# Reading a nanobody interface with an NlpC/P60 protein

The target is an NlpC/P60 domain-containing protein from Streptosporangiaceae.

Target sequence: MKVTKSALQQAKAKRAIEMATNHLGDPYVWGATGPRAFDCSGLVQFAWRKAGVTLPRTTWSMLSAVKKKVALAHLKPGDLIFTDGGGHVGMYIGHDKVIAAPHTGAVVRIDSLSGYWSSSFVSAVRPDA

Starting nanobody, numbered sequentially along the chain: QVQLQESGGGLVQPGGSLRLSCSASGSSFIIHAMGWYRQALGKQRELVANISKSGYTNYIDSVKGRFTISRDNAKNMVYLQMNSLKPEDTAVYFCNAYLTRNGVPGDTGEYWGQGTQVTVSS

A model of the two together, with the target as the first chain:
């Protein structure tokens, strides 16, 4: 059976979300890319790598390299949301929720989209789309 | 349905110890991080300690060296050993967990127990 491009991308997004959620509660460490500690872009890179998609290391490189830009109103699970002028990133997991490694002193957590992530929204992209 | 249930709270003198326990029960869920929060009268709920699925622990500064979080993944239990208790530790302590329900990654969220009172006074 043939799988559409869109269905395959969403299957990879589901896997990326599963990988990120396995690390809820793990520490934020600047420069870390897994498997036990993460910074914001490191978490997203790790998660998508586990889904077979290689992303660049930094938020700005991700914005440049990922071609599919997404409006806030059209987010799908797996989409990357950028804030802080493009210097911070989280992953939309569906159901108005964003998973992220937020900052030093914090741990990987889930936030509501409707708070900080939507009010400070800069851009969103869809990996492998 | 998933329920978190705390136990082990009570009244203790300064310098004393208590051990809090929390169990997660129900069906069709995967537990990720677990933790303890507390809320003193007239104050906002604050994190006390967090433990990830793999065992990484994180504590607020005011309890480091006095409190120890641990978990038993086979029993879906998290514990908070509280030593050298001070009056300022008086609060309702809440168990917290991130759970994924029914194998749906987007259905991952925070769950809370009802709380257990800890009172430290002479």
């Amino acid at each position: 059976m043939k799988v559409t491009k869109s269905a395959l991308q969403q299957a990879k997004a589901k896997r990326a979300i599963e990988m990120a959620t396995n690390h809820l509660g793990d520490p934020y460490v600047w420069g870390a890319t897994g498997p036990r500690a993460f910074d914001c872009s490191g978490l997203v890179q790790f998660a998508w790598r586990k889904a077979g998609v290689t992303l660049p290391r930094t938020t700005w490189s991700m914005l440049s390299a990922v071609k599919k830009k997404v409006a806030l109103a059209h987010l799908k699970p797996g989409d990357l949301i950028f804030t802080d002028g493009g210097g911070h990133v989280g992953m939309y997991i569906g159901h108005d929720k964003v998973i992220a490694a937020p900052h030093t002193g914090a741990v990987v957590r889930i936030d509501s989209l409707s708070g900080y992530w939507s009010s400070s929204f800069v851009s969103a992209v869809r990996p492998d789309a | 349905q998933v329920q978190l249930q705390e136990s082990g709270g009570g009244l203790v003198q300064p310098g004393g110890s208590l051990r809090l326990s929390c169990s997660a029960s129900g069906s069709s869920f995967i537990i990720h991080a677990m933790g303890w929060y507390r809320q003193a009268l007239g104050k906002q709920r604050e994190l006390v300690a967090n433990i990830s699925k793999s065992g990484y622990t994180n504590y607020i500064d005011s309890v480091k060296g006095r409190f120890t979080i641990s978990r038993d993944n086979a029993k879906n239990m998290v514990y908070l050993q509280m030593n050298s208790l001070k009056p300022e530790d008086t609060a309702v302590y809440f168990c917290n967990a991130y759970l994924t329900r029914n194998g749906v990654p987007g259905d991952t969220g925070e769950y809370w127990g009802q709380g257990t009172q800890v009172t430290v006074s002479s």

Every structure and change in binding here is a computational prediction, unconfirmed by measurement.

## CDR1 and CDR2 around the target's L24

The binder's H32, in CDR1, rests against target T21 and L24 and hydrogen-bonds to the T21 backbone. Does H32->S loosen the binder's hold?

Result: No, the predicted hold is about the same, and the starting design remains the parent sequence. Serine keeps the hydrogen bond and the L24 contact, suggesting that the histidine ring is dispensable.

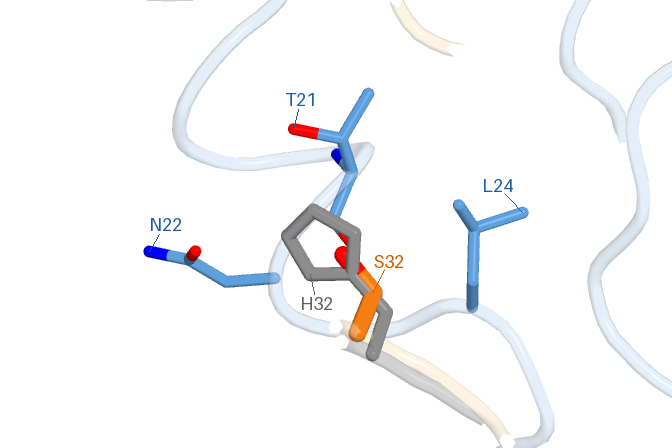
H32->S beside target T21, N22 and L24, with the old side chain gray, the new one orange and target residues blue. Each close-up shows one of several predicted models, with close polar atoms joined by dashes; the text goes by what most predictions agree on, which may be fewer bonds.

Binder A33 touches target L24, while S54 in CDR2 grazes target D26 and R36. What do A33->S and S54->R together do to binding?

Result: Predicted binding weakens, and both swaps are dropped. R54 forms a salt bridge with target D26 and bonds to the N22 backbone, but the binder shifts. S33 trades target L24 for G25, and binder N50 and Y56 lose their links to target G25 and P27, respectively. The new contacts apparently do not repay that rearrangement.

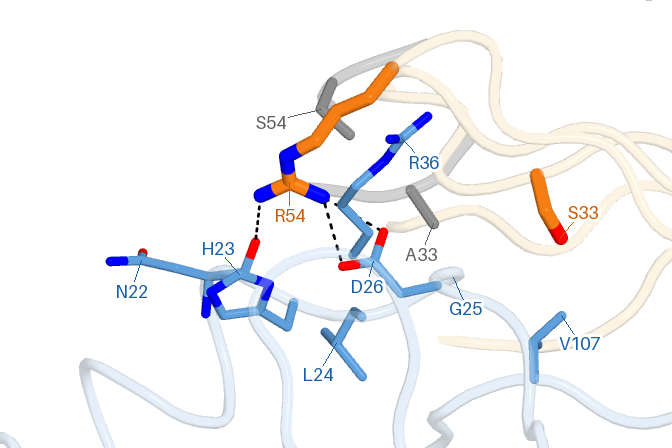
S54->R and A33->S with target N22, L24, G25, D26 and R36.

## The CDR3 and CDR2 contact patches

Binder G106, in CDR3, lies just within reach of target I93, G94 and H95. Could G106->L weaken the interaction?

Result: Yes, it likely weakens it greatly, so glycine stays. No reliable bound arrangement emerges; leucine may be too bulky for this spot.

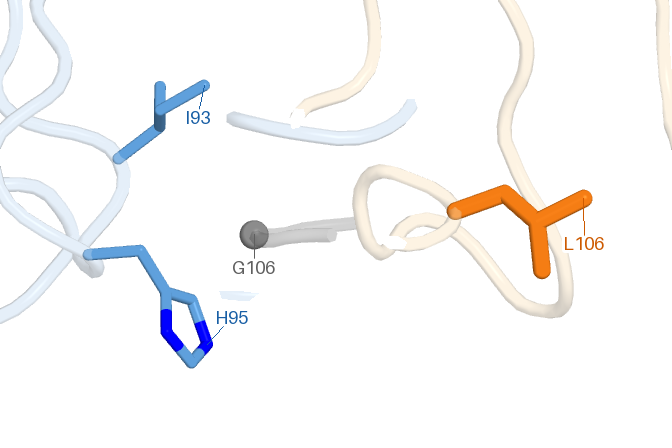
G106->L overlaid on the parent's pose, near target I93 and H95.

In the binder's CDR2, S52 meets target G25 and hydrogen-bonds to D26, K53 skims target N22 and L24, and Y56 lies against target D26 and P27. Do S52->I, K53->H and Y56->E reduce the hold?

Result: Yes, the predicted hold falls sharply, and none is kept. The binder cannot be placed with confidence. Isoleucine removes a hydroxyl partner for target D26 and glutamate brings a like charge near it, so either could contribute.

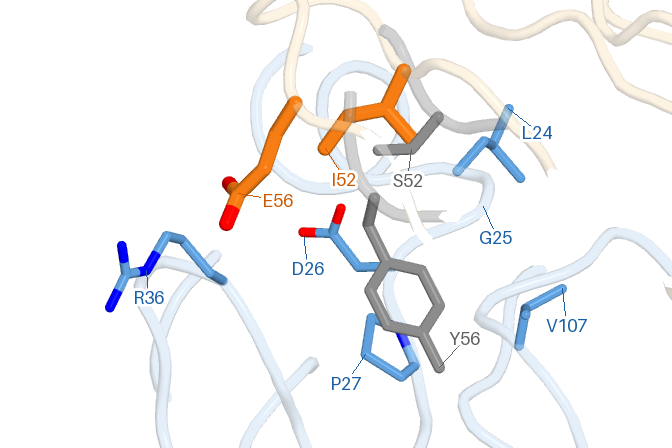
S52->I and Y56->E with target G25, D26, P27 and V107.

Binder T108 nestles against target T21 and I110, and its backbone hydrogen-bonds to target K97. What consequence does T108->K have?

Result: Computed binding becomes much weaker, and the swap is discarded. There is no dependable model of the complex, but a long, positive side chain may fit poorly beside target K97.

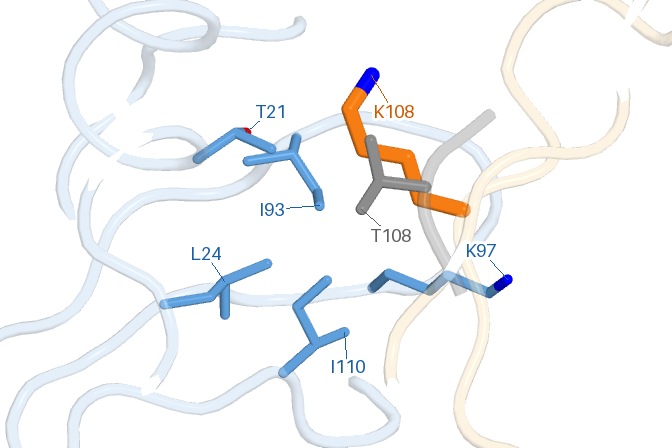
T108->K among target T21, K97 and I110.

Could an uncharged replacement for that same threonine, T108->Y, weaken the interaction?

Result: Yes, it likely weakens it severely, again leaving the binding mode uncertain. Threonine stays. Since lysine and tyrosine both fare badly, limited room is a simpler explanation than charge alone.

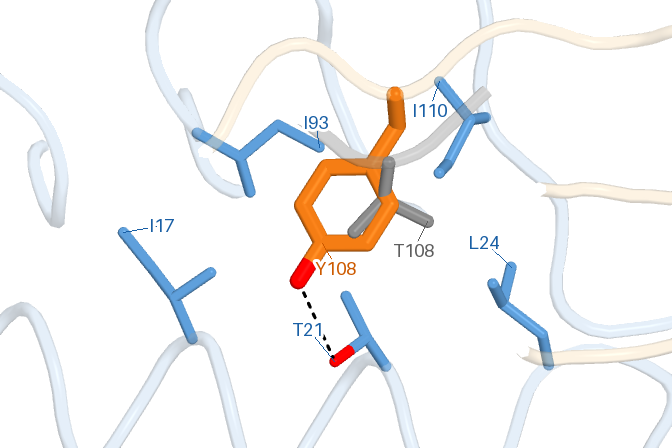
T108->Y among target I17, T21, I93 and I110.

## Across the three binding loops

Binder H32 contacts target T21 and L24, while G106 and D107 brush the target around H95. Do H32->D, G106->D and D107->M loosen the hold?

Result: Yes, the expected hold is far weaker, and the parent sequence stands. With no trustworthy complex, the cause is unresolved, though partly burying either new aspartate could be costly.

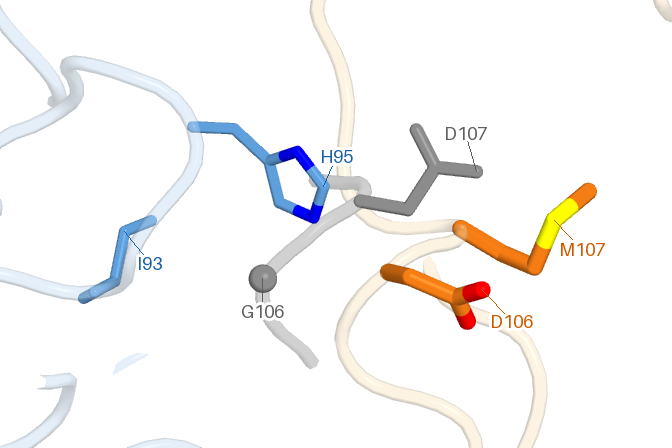
G106->D and D107->M overlaid on the parent's pose, near target I93 and H95.

Binder H32 still meets target T21 and L24, binder N58 touches target V107, and binder V104 has no lasting partner. What follows from H32->S, N58->L and V104->N?

Result: Predicted binding becomes stronger, and this design becomes the parent sequence. S32 retains only target L24, L58 lightly touches target G105 and V107, and N104 remains unengaged. Binder N50 also loses its bond to target G25. These contacts do not explain the gain, and no single swap can claim it.

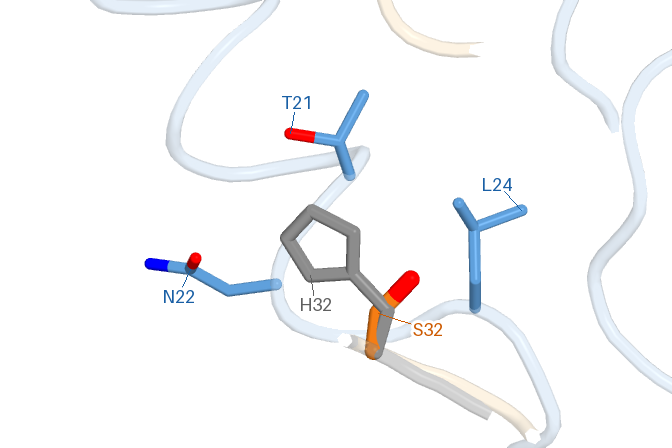
H32->S beside target T21, N22 and L24.

Binder S32 touches target L24, S52 engages target G25 and D26, and P105 leans on the target's helical K14, I17 and E18. Could S32->W, S52->F and P105->Y weaken the interaction?

Result: Yes, a large loss is predicted, and all three are rejected. No convincing complex forms in the model. Three aromatic rings may crowd the surface, while the hydroxyl bond to target D26 and proline's rigidity are given up.

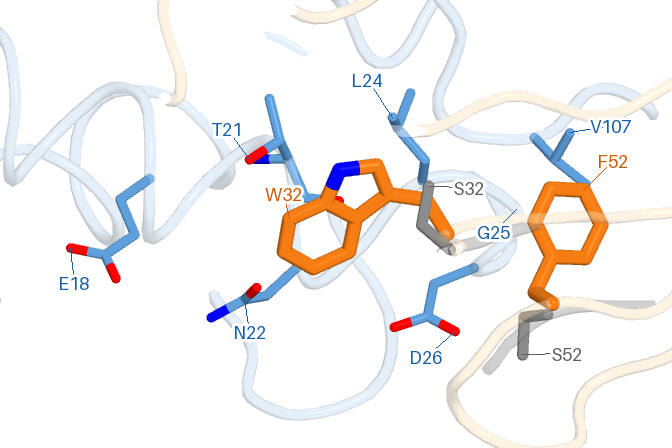
S52->F and S32->W overlaid on the parent's pose, near target T21, L24, G25 and D26.

Binder Y98 lies across target L24 and I110, and binder T108 against target T21 and I110. Do Y98->M and T108->D reduce the hold?

Result: Yes, the modelled hold is reduced, so neither carries forward. M98 reaches target L24, R109 and I110, but D108 keeps only its backbone bond to target K97. The binder shifts, gaining CDR2 contacts while A33 leaves target L24 and P105 leaves target K14 and I17. Lost nonpolar contact may outweigh the gains.

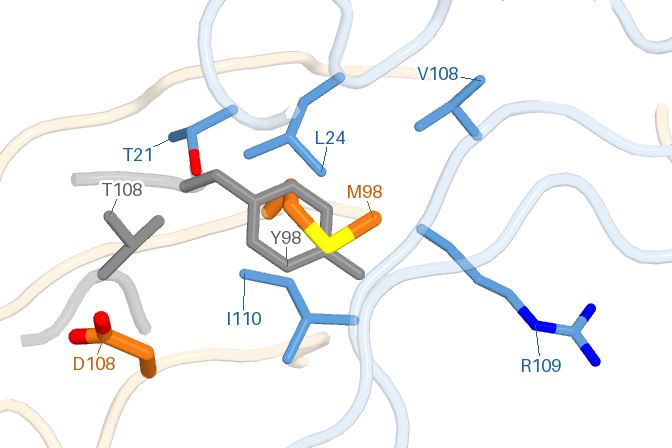
Y98->M and T108->D with target T21, L24, R109 and I110.

## The edges near the target's D26 and K14

Binder S54 makes only glancing contact with target D26. What does S54->H do to binding?

Result: Predicted binding becomes weaker, and serine stays. Histidine approaches target N22, H23, D26 and R36 without settling against any, so here it seems to add bulk for little return.

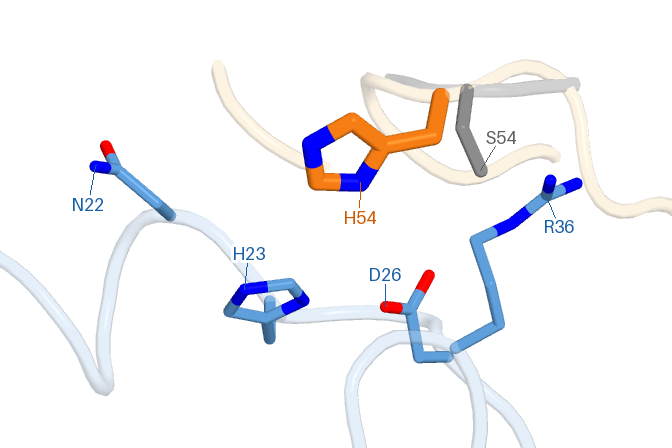
S54->H near target N22, H23, D26 and R36.

Binder G106 only skims target I17, I93, G94 and H95. Could G106->T weaken the interaction?

Result: Unlikely; it is predicted to strengthen it, and T106 joins the parent sequence. Threonine settles against target K14, P77 and I93. Its short, branched side chain plausibly fills space that glycine leaves empty and leucine overfills.

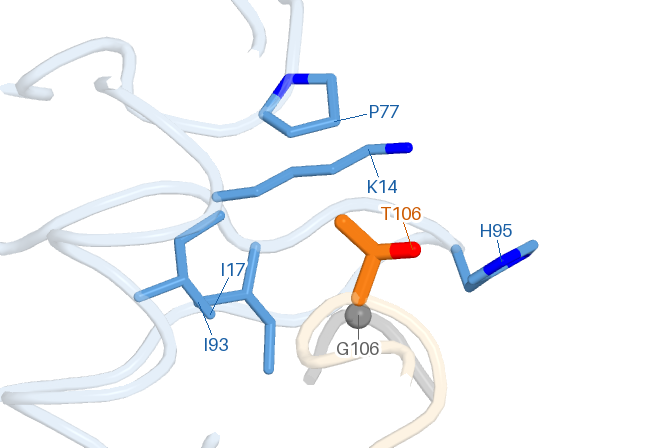
G106->T among target K14, I17, P77, I93 and H95.

In this parent, binder S54 hydrogen-bonds to target D26, and binder N104 grazes target K14. Do S54->E and N104->D loosen the hold?

Result: Yes, the predicted hold is looser, and both are set aside. E54 has no stable partner, and D104 still only grazes K14. Repulsion between glutamate and target D26 is a reasonable suspect.

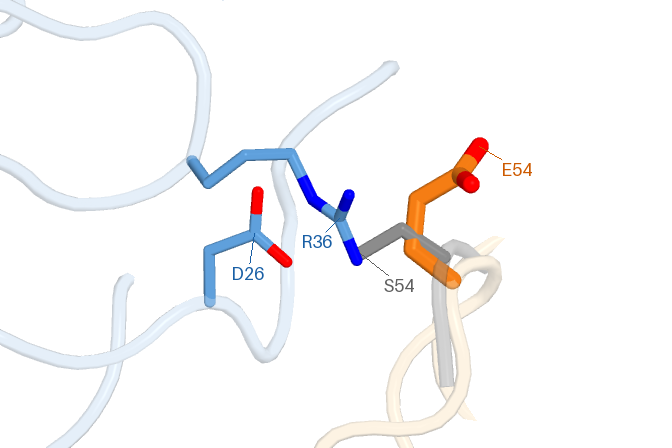
S54->E near target D26 and R36.

## The target's L24 and I110 patch and its surroundings

Binder S32 touches target L24, and binder Y98 spans target L24 and I110. What consequence do S32->A and Y98->T have?

Result: Computed binding becomes far weaker, leaving the parent sequence unchanged. Both new residues reach L24, but T98 misses I110. Binder T108 loses its bond to target K97, and Y56 its contact with target V107. Threonine may be too short to span the hydrophobic patch, though alanine could share the blame.

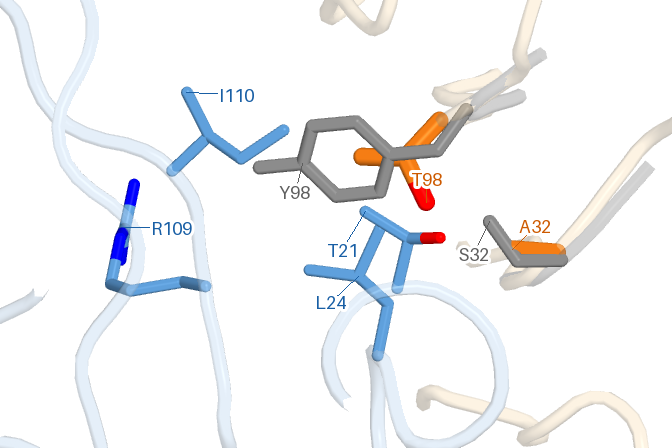
Y98->T and S32->A with target T21, L24, R109 and I110.

Binder N50 brushes target G25 and V107, Y98 covers target L24 and I110, and T106 meets target K14, P77 and I93. Could N50->W, Y98->A and T106->Q weaken the interaction?

Result: Yes, it is likely much weaker, and none is retained. The binder finds no credible placement. Removing the tyrosine ring while enlarging two other residues may leave both a gap and crowding.

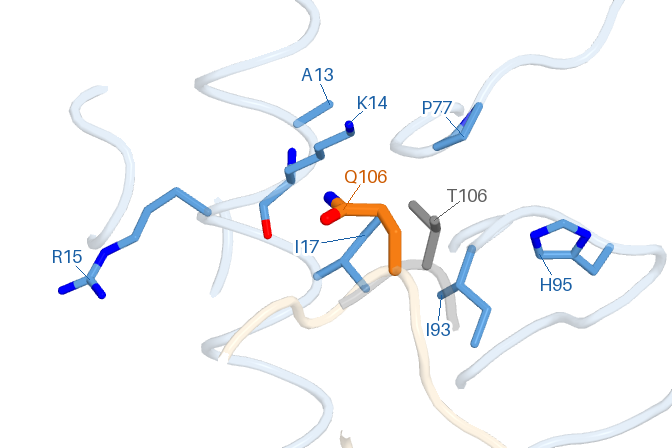
T106->Q overlaid on the parent's pose, near target K14, I17, P77 and I93.

Binder S54 hydrogen-bonds to target D26, whereas binder R101 makes no persistent contact. Do S54->H and R101->P reduce the hold?

Result: No, the predicted hold becomes firmer, and both enter the parent sequence. H54 keeps a bond to target D26 and rests against N22 and H23. Binder K53 now touches and hydrogen-bonds to target N22, and binder D107 bonds to target H95.

P101 has no steady partner but may stiffen CDR3. Because S54->H alone is unfavorable in the earlier parent, histidine's fit probably depends on P101, T106 or both.

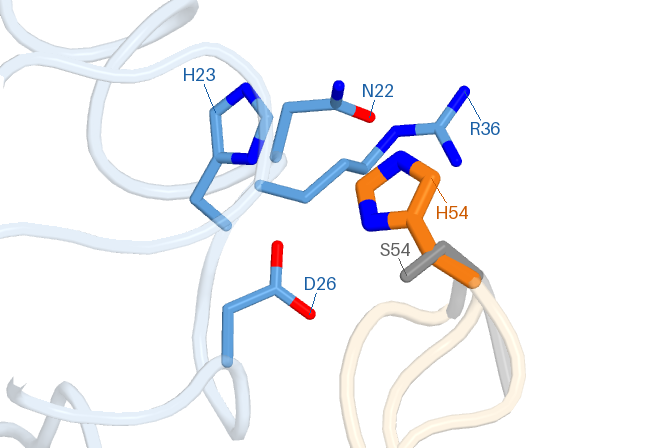
S54->H with target N22, H23, D26 and R36.

Binder L58 skims target V107, while T108 sits against target T21 and I110 and bonds to K97. What happens with L58->I and T108->R?

Result: Predicted binding becomes much weaker, and both are dropped. The bound geometry is uncertain. Arginine is the likelier cause, given how lysine and tyrosine fare there, although this design does not isolate it.

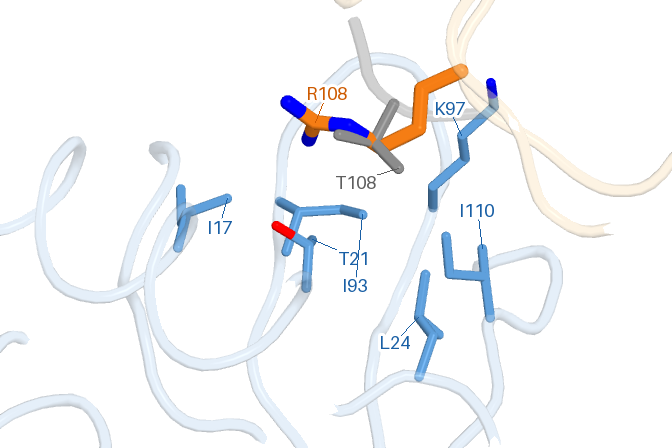
T108->R among target T21, I93, K97 and I110.

Binder S32 touches target L24, and H54 engages target N22, H23 and D26. Could S32->A and H54->Q weaken the interaction?

Result: Yes, a steep loss is predicted, so neither is adopted. A32 keeps target L24, but Q54 offers only a bond to the target's N22 backbone, and binder K53 no longer rests against N22. Losing the ring and its D26 bond may matter, as may losing serine's hydroxyl.

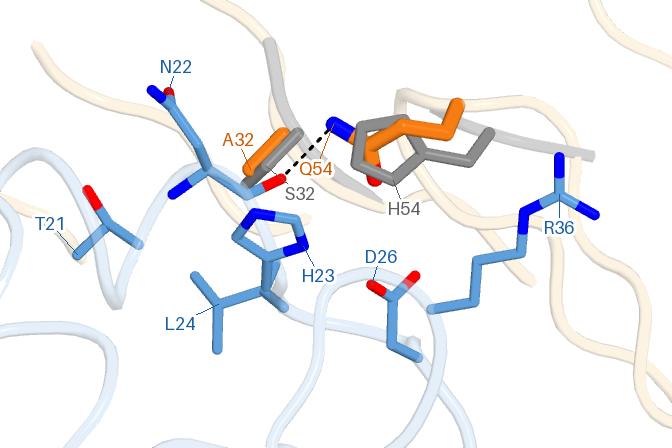
H54->Q and S32->A with target N22, H23, L24 and D26.

## The whole interface

The best design carries H32->S, S54->H, N58->L, R101->P, V104->N and G106->T. It is predicted to bind far better than the start, with a confidently modelled interface.

Final sequence: QVQLQESGGGLVQPGGSLRLSCSASGSSFIISAMGWYRQALGKQRELVANISKHGYTLYIDSVKGRFTISRDNAKNMVYLQMNSLKPEDTAVYFCNAYLTPNGNPTDTGEYWGQGTQVTVSS

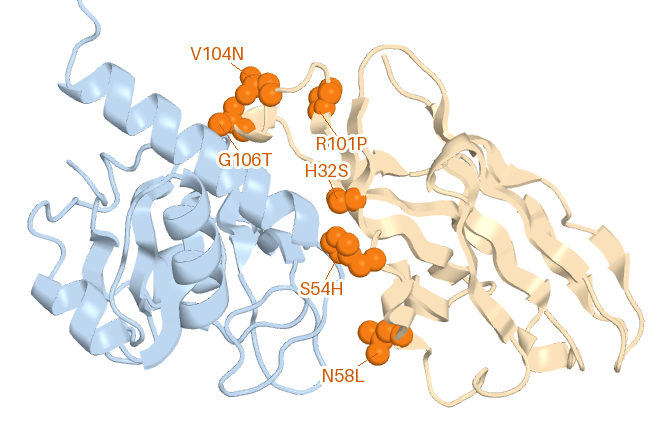
The final complex, with the target pale blue, the binder pale orange and side chains that differ from the start as orange spheres.

The predictions favor a binder that covers the target's hydrophobic L24 and I110 with Y98, supported by S32 and A33 at L24. Around target N22, H23 and D26, they favor hydrogen-bonding side chains: binder S52, K53 and, in the presence of P101 and T106, H54. The binder's aromatic Y56 covers target P27 and V107.

In CDR3, compact residues fare best: P105 against target I17 and E18, T106 against target P77, and T108 against target T21 and I110, with its backbone bonded to K97. Binder D107 adds a hydrogen bond to target H95.

The predictions argue most directly against large side chains at binder positions 106 and 108. With less certainty, because the swaps come in groups, they also discourage shrinking Y98, enlarging S52, placing alanine at 32, or bringing acidic residues near the target's D26.